How can a small helical protein grip a surface where a few nonpolar side chains lie among charged and polar ones? This site on a baseplate J/gp47 family protein from Paenibacillus larvae offers alanine, leucine and threonine on a helix, flanked by arginines, acidic groups and exposed backbone. A binder must cover the greasy parts while compensating any polar group it deprives of water.

Target sequence: MDPEKNNGKGIGWAPIGHAVTIKAVSSVTINIKTMLTLDRGVTIGQVEDEIKQAVYEYLFSLRKAWEVEERLIVRISQIEARILTVKGIADIANTRINESPTNLELNTEEIPMFGGIIYE

Starting binder, 86 residues: NSASERARLAMAEYLLALVEGLGLPVEEVERLLERPDPNGEEMEDIIDFLFEQLAKYVSDEEFLRIMREVVREARERAREIEAAEQ

A model of the two together, with the target as the first chain:
């Protein structure tokens, strides 16, 4: 499998099916704030890269589904579940997306882009 | 095979059983999981698919409750394997 499949998908203009409809696509930066409980003896520095990877992969999966769904929803529960799968994390709470405690519904023609994570 | 990879396989199998119990279409995933050597990329794609299938049919709160249980059980299984290997 070619990660980029001989194409440049960085501009949001791609051939789709037998009729090409070209729309401008804008990115919405996703900043996450959350509270982690770590396993005994685990520091945030030990797990931070895996946490970022888990969040990045979730947001990337949403971008892959863009043509199938009319509007994308960035869900707090999905972010939390994926972070919980990282070894060394005992629990997670108080997760916010762009300072909001609710799921983020993106507008038509918007896709998510990983910004960063702050731990409280 | 590391304990982390075994925990991920156990998680995928547990998720598959839950999604199948809800009556969701999982036949292709079942076939892939029967293979003795799924690569790491295929495993992550399977887990992502199962997460998305489950999330379509339960509330956000129920999904998180289920995932806490799945993660807890997968970690317990991984610890059992590590202890047996020592």
């Amino acid at each position: 499998m070619d990660p980029e499949k001989n194409n440049g998908k960085g501009i949001g203009w791609a051939p789709i099916g037998h009729a090409v409809t070209i729309k401008a696509v804008s990115s919405v930066t996703i900043n996450i704030k959350t509270m982690l409980t770590l396993d005994r003896g685990v520091t945030i520095g030990q797990v931070e890269d895996e946490i970022k990877q888990a969040v990045y992969e979730y947001l990337f999966s949403l971008r892959k589904a863009w043509e199938v769904e009319e509007r994308l929803i960035v869900r707090i529960s999905q972010i939390e579940a994926r972070i919980l799968t990282v070894k060394g994390i005992a629990d997670i709470a108080n997760t916010r997306i762009n300072e909001s405690p609710t799921n983020l519904e993106l507008n038509t023609e918007e896709i998510p882009m990983f910004g960063g994570i702050i731990y409280e | 095979n590391s304990a982390s990879e075994r925990a991920r396989l156990a998680m995928a199998e547990y998720l598959l059983a839950l999604v199948e119990g809800l009556g969701l279409p999982v036949e292709e995933v079942e076939r892939l999981l029967e293979r003795p050597d799924p690569n790491g990329e295929e495993m992550e794609d399977i887990i992502d698919f199962l997460f998305e299938q489950l999330a379509k049919y339960v509330s956000d709160e129920e999904f998180l409750r289920i995932m806490r249980e799945v993660v807890r059980e997968a970690r317990e299984r991984a610890r059992e394997i590590e202890a047996a290997e020592q």

Every complex described here is a model, and every binding outcome is a prediction drawn from such models. The starting binder is the first lead, and each mutant is built from and compared with the current lead.

Problem: What does Arg31 to Ala, in the binder's second helix, do?

Solution: Predicted binding is essentially unchanged, and the lead stays. Arg31 has no steady contact with the target, so there may be little to lose, although the mutant's placement is uncertain.

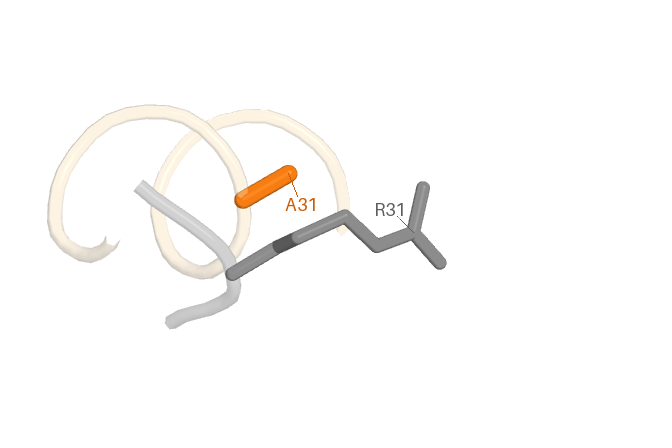
Arg31 to Ala, with no target residue near enough to draw; close-ups show old side chains in gray, new ones in orange and target residues in blue. Throughout, dashed lines are the polar contacts of just the one model drawn; the description keeps to bonds found in a majority of the models.

Problem: How does the binder fare with Glu41 to Lys in helix 3 and Asp60 to Ile in helix 4?

Solution: The pair is predicted to weaken binding, and no reliable pose emerges. Glu41 has no lasting target contact, but Asp60 forms a salt bridge with target Arg75, rests against Ser77 and hydrogen-bonds to Asn103. Isoleucine cannot make those polar bonds, so it is the likelier culprit.

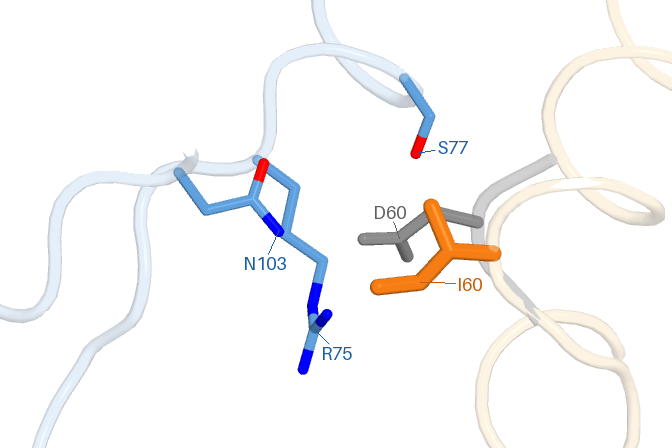
Asp60 to Ile, laid onto the earlier pose, with target Arg75, Ser77 and Asn103.

Problem: What follows from Phe63 to Tyr in helix 4?

Solution: This replacement is predicted to weaken binding. Phe63 lies against target Ser77, Gln78 and Ala81, whereas the mutant cannot be placed with confidence. The added hydroxyl may lack room or a hydrogen-bonding partner.

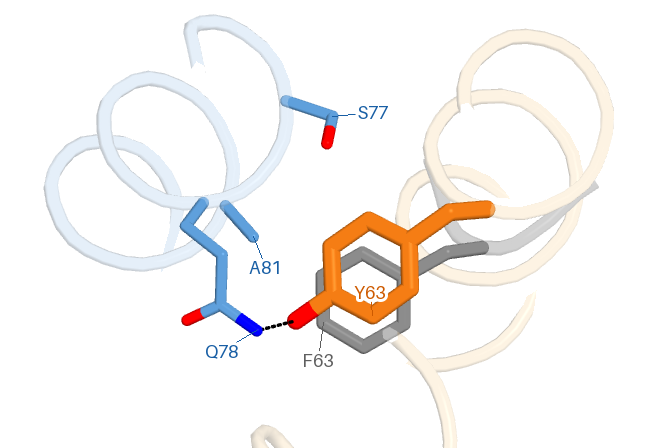
Phe63 to Tyr beside target Ser77, Gln78 and Ala81.

Problem: What is the effect of Ile47 to Phe in helix 3?

Solution: It is predicted to strengthen binding, and the mutant becomes the current lead. Neither side chain touches the target consistently, so contacts do not explain the gain. The larger ring might improve packing within the binder.

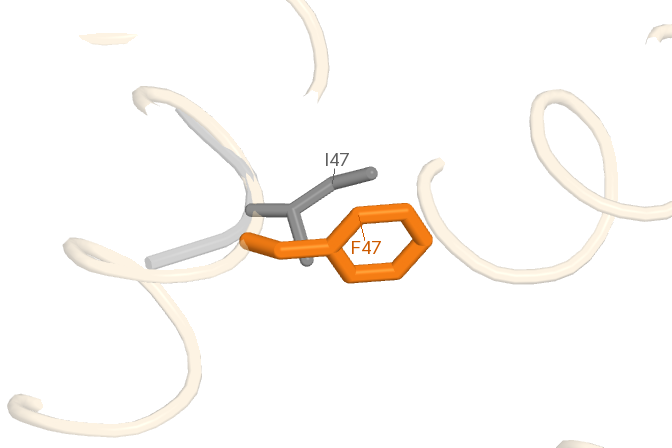
Ile47 to Phe, with no target residue close enough to show.

Problem: What happens with Val26 to Glu in helix 2?

Solution: Binding is predicted to weaken. Neither residue has a steady target contact, so any cause is probably indirect, perhaps a charge unsettling the binder where valine packs comfortably.

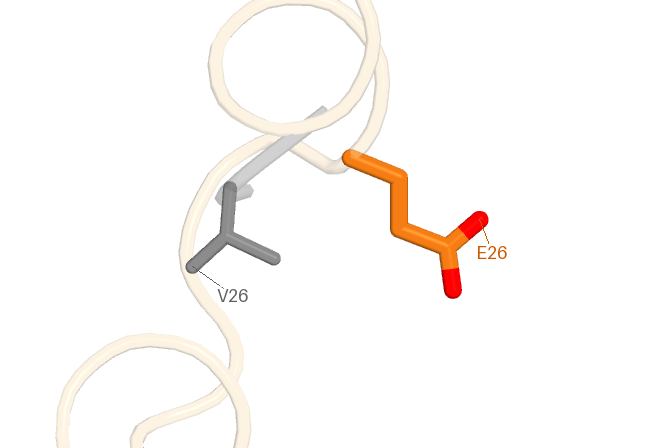
Val26 to Glu, with the old binder laid onto the new pose and no target residue nearby.

Problem: And if Val26 to Glu comes with Ala55 to Ser in helix 3?

Solution: This mutant is also predicted to weaken binding, and its pose is doubtful. Ala55 only grazes target Gln78. Since Glu26 is unfavorable alone, the result says little about serine.

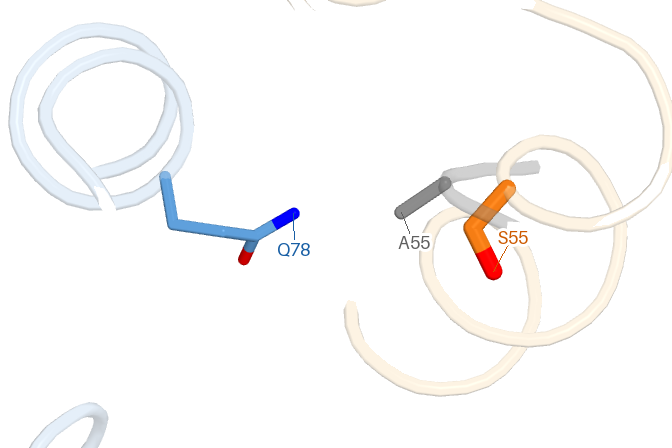
Ala55 to Ser next to target Gln78.

Problem: What comes of Ser4 to Asp in helix 1, Phe51 to Glu in helix 3 and Asp60 to Leu in helix 4?

Solution: Together they are predicted to weaken binding greatly, leaving no dependable pose. In the lead, Ser4 brushes target Lys87, Phe51 leans on target Arg82, and Asp60 holds its polar partners. Losing the ring or the carboxylate could be costly, but the effects cannot be separated.

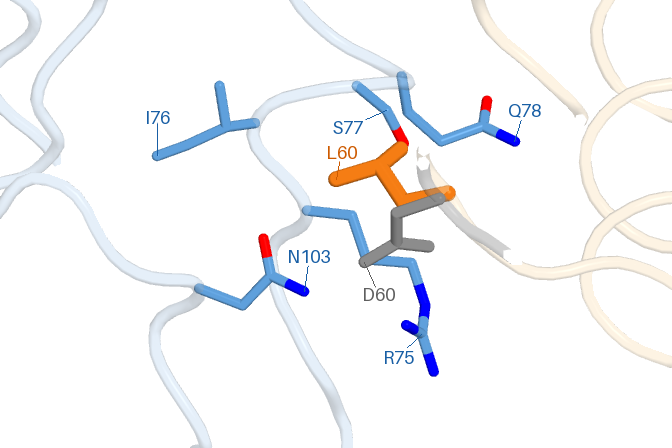
Asp60 to Leu, laid onto the earlier pose, near target Arg75, Ser77 and Asn103.

Problem: How does Phe51 to Met work alongside Val71 to Ala in helix 4?

Solution: The combination is predicted to weaken binding, with an uncertain pose. Phe51 covers part of target Arg82, and Val71 meets target Leu84. Flexible methionine and small alanine may both fit less snugly, so either could be responsible.

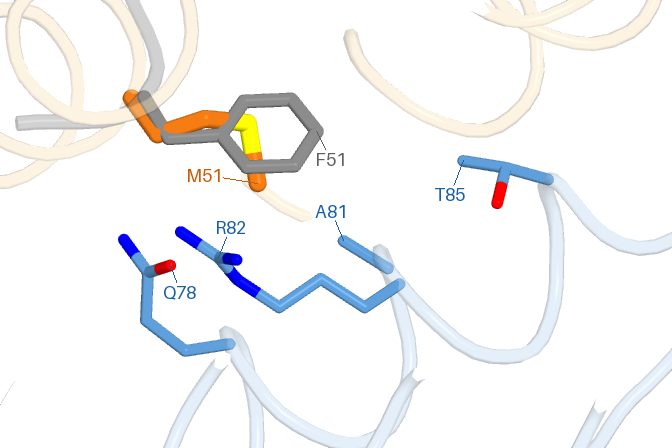
Phe51 to Met among target Gln78, Ala81, Arg82 and Thr85.

Problem: What results from Asp45 to Glu and Ala55 to Ser in helix 3, plus Glu82 to Ile in helix 4?

Solution: The trio is predicted to strengthen binding greatly and becomes the current lead. Ser55 hydrogen-bonds to target Gln78, which alanine's methyl group cannot do, while binder positions 45 and 82 have no steady target contact before or after.

Elsewhere, the binder's Phe51 gains contact with target Ala81, and its Arg68 with target Leu84. Its Met11 leaves target Thr85, its Val71 leaves Leu84, and its Asp48 loses a salt bridge to target Arg82. The new hydrogen bond plausibly helps, but no replacement can be credited alone.

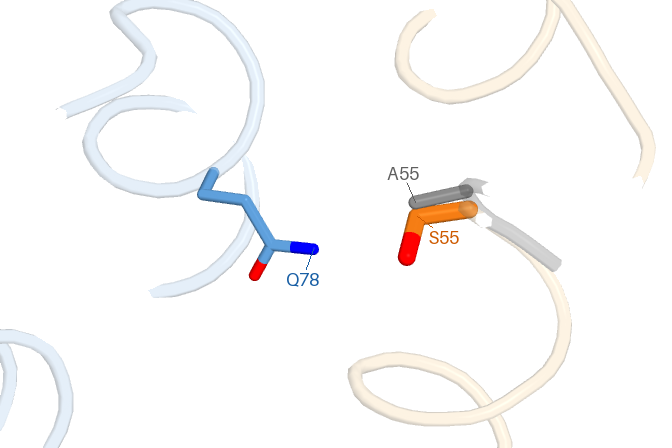
Ala55 to Ser with target Gln78.

Problem: What about Phe47 to Ile and Ser55 to Phe in helix 3, with Leu64 to Phe in helix 4?

Solution: These are predicted to weaken binding sharply, and the pose becomes unreliable. In the current lead, Phe47 now reaches target Thr85, Ser55 bonds to Gln78, and Leu64 sits against Glu80 and Ala81. The mutant undoes an earlier gain, removes a hydroxyl and adds rings that may crowd the interface.

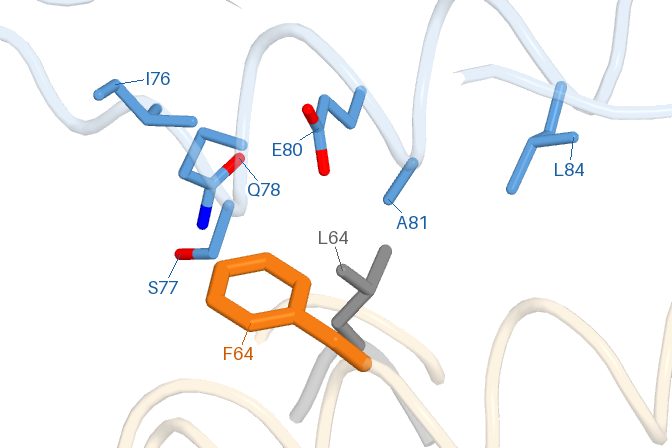
Leu64 to Phe, laid onto the earlier pose, near target Glu80, Ala81 and Leu84.

Problem: What do Val29 to Phe and Arg31 to Ala, both in helix 2, do together?

Solution: They are predicted to strengthen binding, and both carry forward into the new lead. Neither position contacts the target steadily before or after, but binder Phe51 gains contact with target Thr85. Ala31 was neutral in the starting binder, which hints that Phe29 helps by adjusting internal packing, though it is never tested alone.

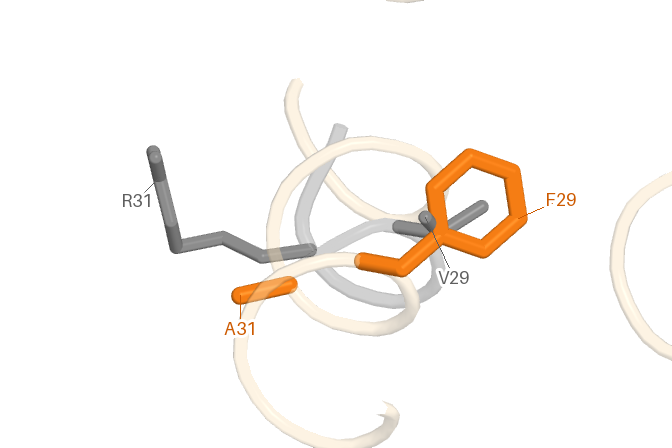
Val29 to Phe and Arg31 to Ala, with no target residue within drawing range.

Problem: How does helix 4 respond to Leu64 to Tyr with Arg68 to Gln?

Solution: Binding is predicted to weaken steeply, and no trustworthy pose remains. Leu64 lies on target Glu80 and Ala81. Arg68 rests on target Leu84, forms a salt bridge with Asp91 and hydrogen-bonds to the backbone of Ile92. Tyrosine may be too bulky, and glutamine lacks the charge.

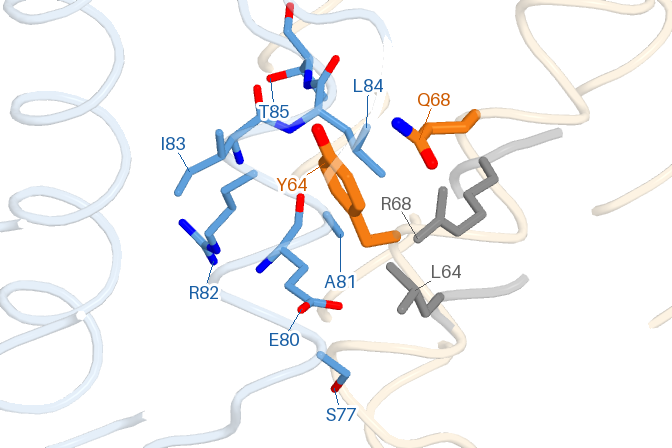
Leu64 to Tyr and Arg68 to Gln, laid onto the earlier pose, near target Glu80, Ala81 and Leu84.

Problem: What does Arg68 to Gln do by itself?

Solution: Alone, it is predicted to weaken binding greatly, again without a clear pose. Shorter, neutral glutamine probably cannot span target Leu84 to engage Asp91 and Ile92. This could account for the previous result without any harm from Tyr64.

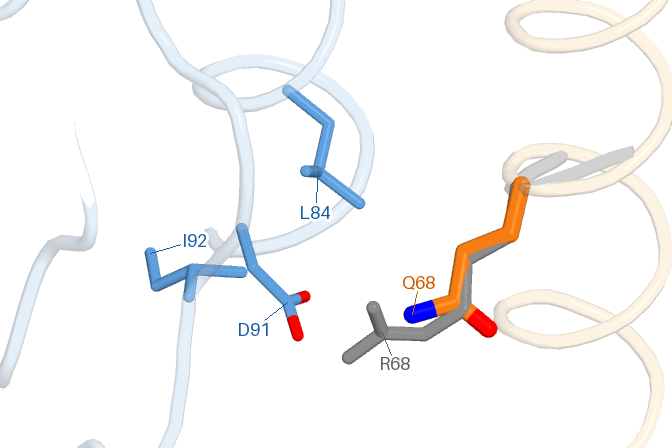
Arg68 to Gln, laid onto the earlier pose, with target Leu84, Asp91 and Ile92.

Problem: What happens when Phe63 to Ser accompanies Leu64 to Arg in helix 4?

Solution: The pair is predicted to weaken binding severely, and the placement is uncertain. Both original side chains cover target Ala81 and its neighbors. Arginine could in principle pair with target Glu80, but that seems not to offset the loss of nonpolar packing.

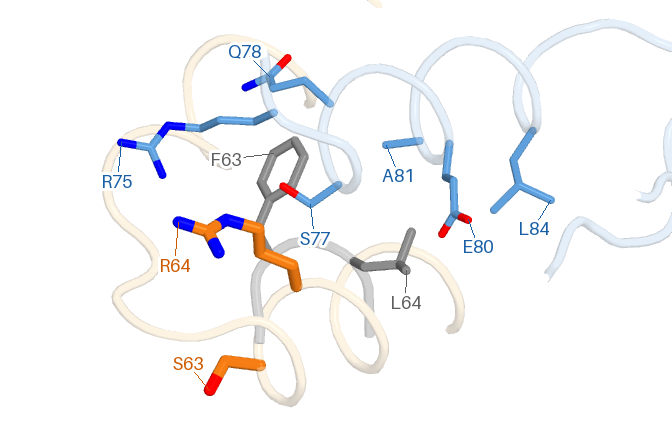
Phe63 to Ser and Leu64 to Arg, laid onto the earlier pose, near target Ser77, Gln78, Glu80 and Ala81.

Problem: What is the outcome of Phe51 to Gln in helix 3 with the binder's Arg75 to Trp in helix 4?

Solution: This mutant is predicted to weaken binding greatly and lacks a convincing pose. Phe51 spreads over target Ala81, Arg82 and Thr85, with a backbone hydrogen bond to Gln78. Binder Arg75 hydrogen-bonds to the backbone of target Leu84, Val86 and Ile89, which tryptophan's lone ring NH is unlikely to match. Either loss could matter.

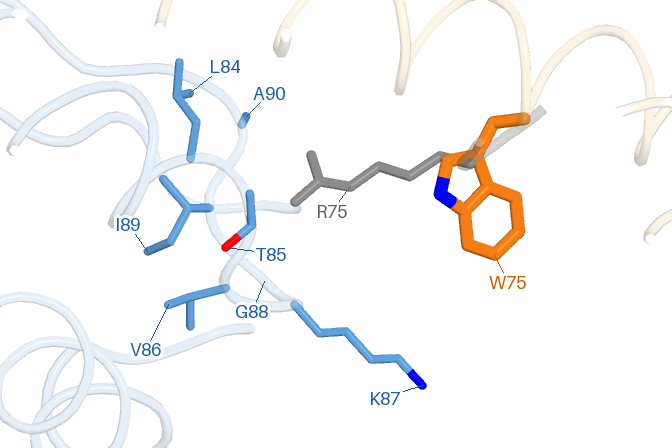
Binder Arg75 to Trp, laid onto the earlier pose, near target Leu84, Val86 and Ile89.

Problem: How does Asp60 to Glu in helix 4 compare with the lead?

Solution: It is predicted to weaken binding greatly despite keeping the charge, and the pose is unresolved. The extra methylene may push the carboxylate out of line with target Arg75 and Asn103. Taken with the isoleucine and leucine mutants, this suggests that both length and charge matter.

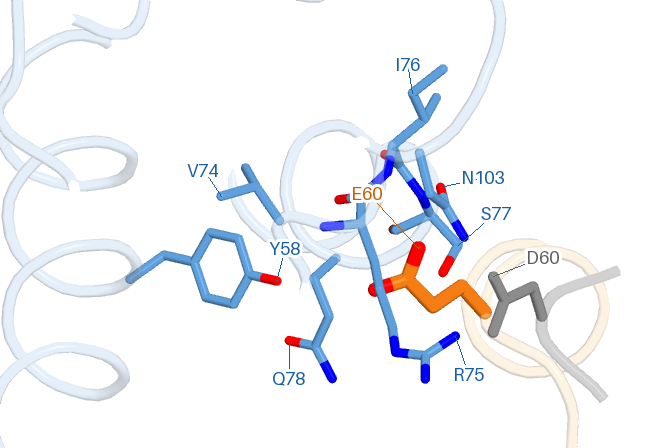
Asp60 to Glu, laid onto the earlier pose, near target Arg75, Ser77 and Asn103.

Problem: What do Leu64 to Phe and Arg68 to Leu do in helix 4?

Solution: They are predicted to weaken binding drastically, with no secure pose. Leucine might still touch target Leu84, but cannot bond to Asp91 or the Ile92 backbone. Losing Arg68 may be explanation enough, leaving Phe64's role open.

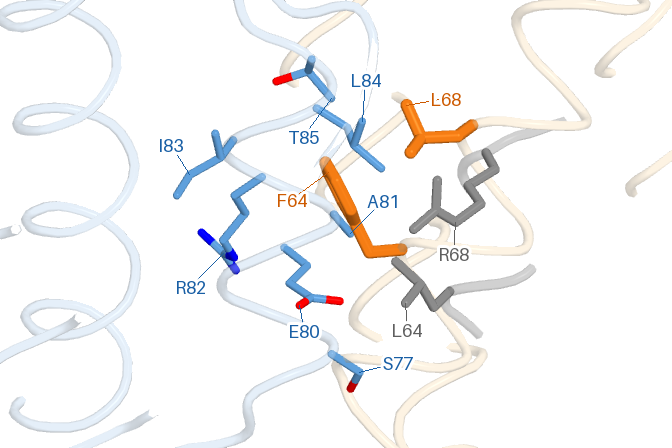
Leu64 to Phe and Arg68 to Leu, laid onto the earlier pose, near target Glu80, Ala81 and Leu84.

Problem: What is the effect of Phe51 to Leu in helix 3?

Solution: It is predicted to weaken binding greatly. Leu51 keeps the backbone bond to target Gln78 and the contact with Arg82, but misses Ala81 and Thr85. Binder Leu64 also leaves Ala81, and Arg68 leaves Leu84. Binder Met11, Asp48 and Ser55 regain their links to target Thr85, Arg82 and Gln78, respectively, yet these apparently cannot replace the ring's broad coverage.

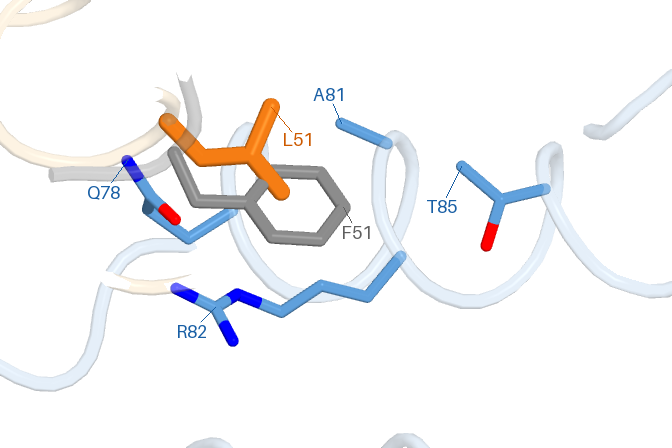
Phe51 to Leu among target Gln78, Ala81, Arg82 and Thr85.

Problem: What follows from Ser55 to Arg in helix 3 and Phe63 to His in helix 4?

Solution: Binding is predicted to weaken greatly, and the pose is in doubt. Ser55 only skims target Gln78 in this lead, and arginine may be too large there. Histidine is smaller and more polar than the ring covering target Ser77, Gln78 and Ala81. Both may contribute.

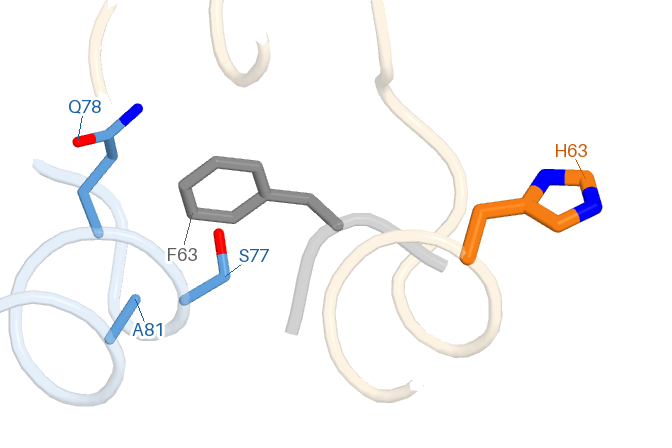
Phe63 to His, laid onto the earlier pose, with target Ser77, Gln78 and Ala81.

The best design overall carries Val29 to Phe, Arg31 to Ala, Asp45 to Glu, Ile47 to Phe, Ala55 to Ser and Glu82 to Ile. It is predicted to bind far more strongly than the starting binder, and its interface is modeled with confidence.

Its sequence: NSASERARLAMAEYLLALVEGLGLPVEEFEALLERPDPNGEEMEEIFDFLFEQLSKYVSDEEFLRIMREVVREARERAREIIAAEQ

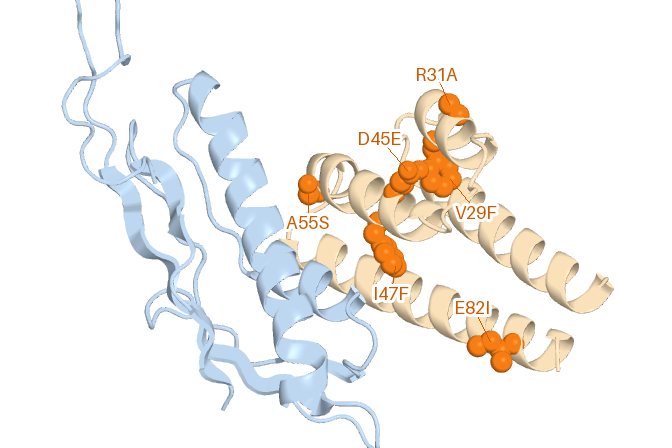
The whole final complex, with the target pale blue, the binder pale orange and side chains that differ from the start as orange spheres.

The predictions favor a binder that lays nonpolar side chains from helices 3 and 4 across target Ala81 and Thr85. Phenylalanine is preferred at binder positions 51 and 63, and over isoleucine at 47. Leu64, Met67 and Val71 complete the patch, though none is varied alone.

Around that patch, the models favor precisely placed polar groups: short, acidic Asp60 for target Arg75 and Asn103, and long, basic Arg68 for target Asp91 and the Ile92 backbone. The binder's Arg75, which bonds to the backbone at the end of the target helix, and a small residue such as serine at 55 also look worth keeping, on less direct evidence.

The predictions argue against shrinking the rings at 51 and 63 or making them more polar, lengthening Asp60, removing the charge at 60 or 68, and placing glutamate at 26. Even a conservative replacement can be costly at this interface, while the predicted gains come largely with changes at its edge or away from it.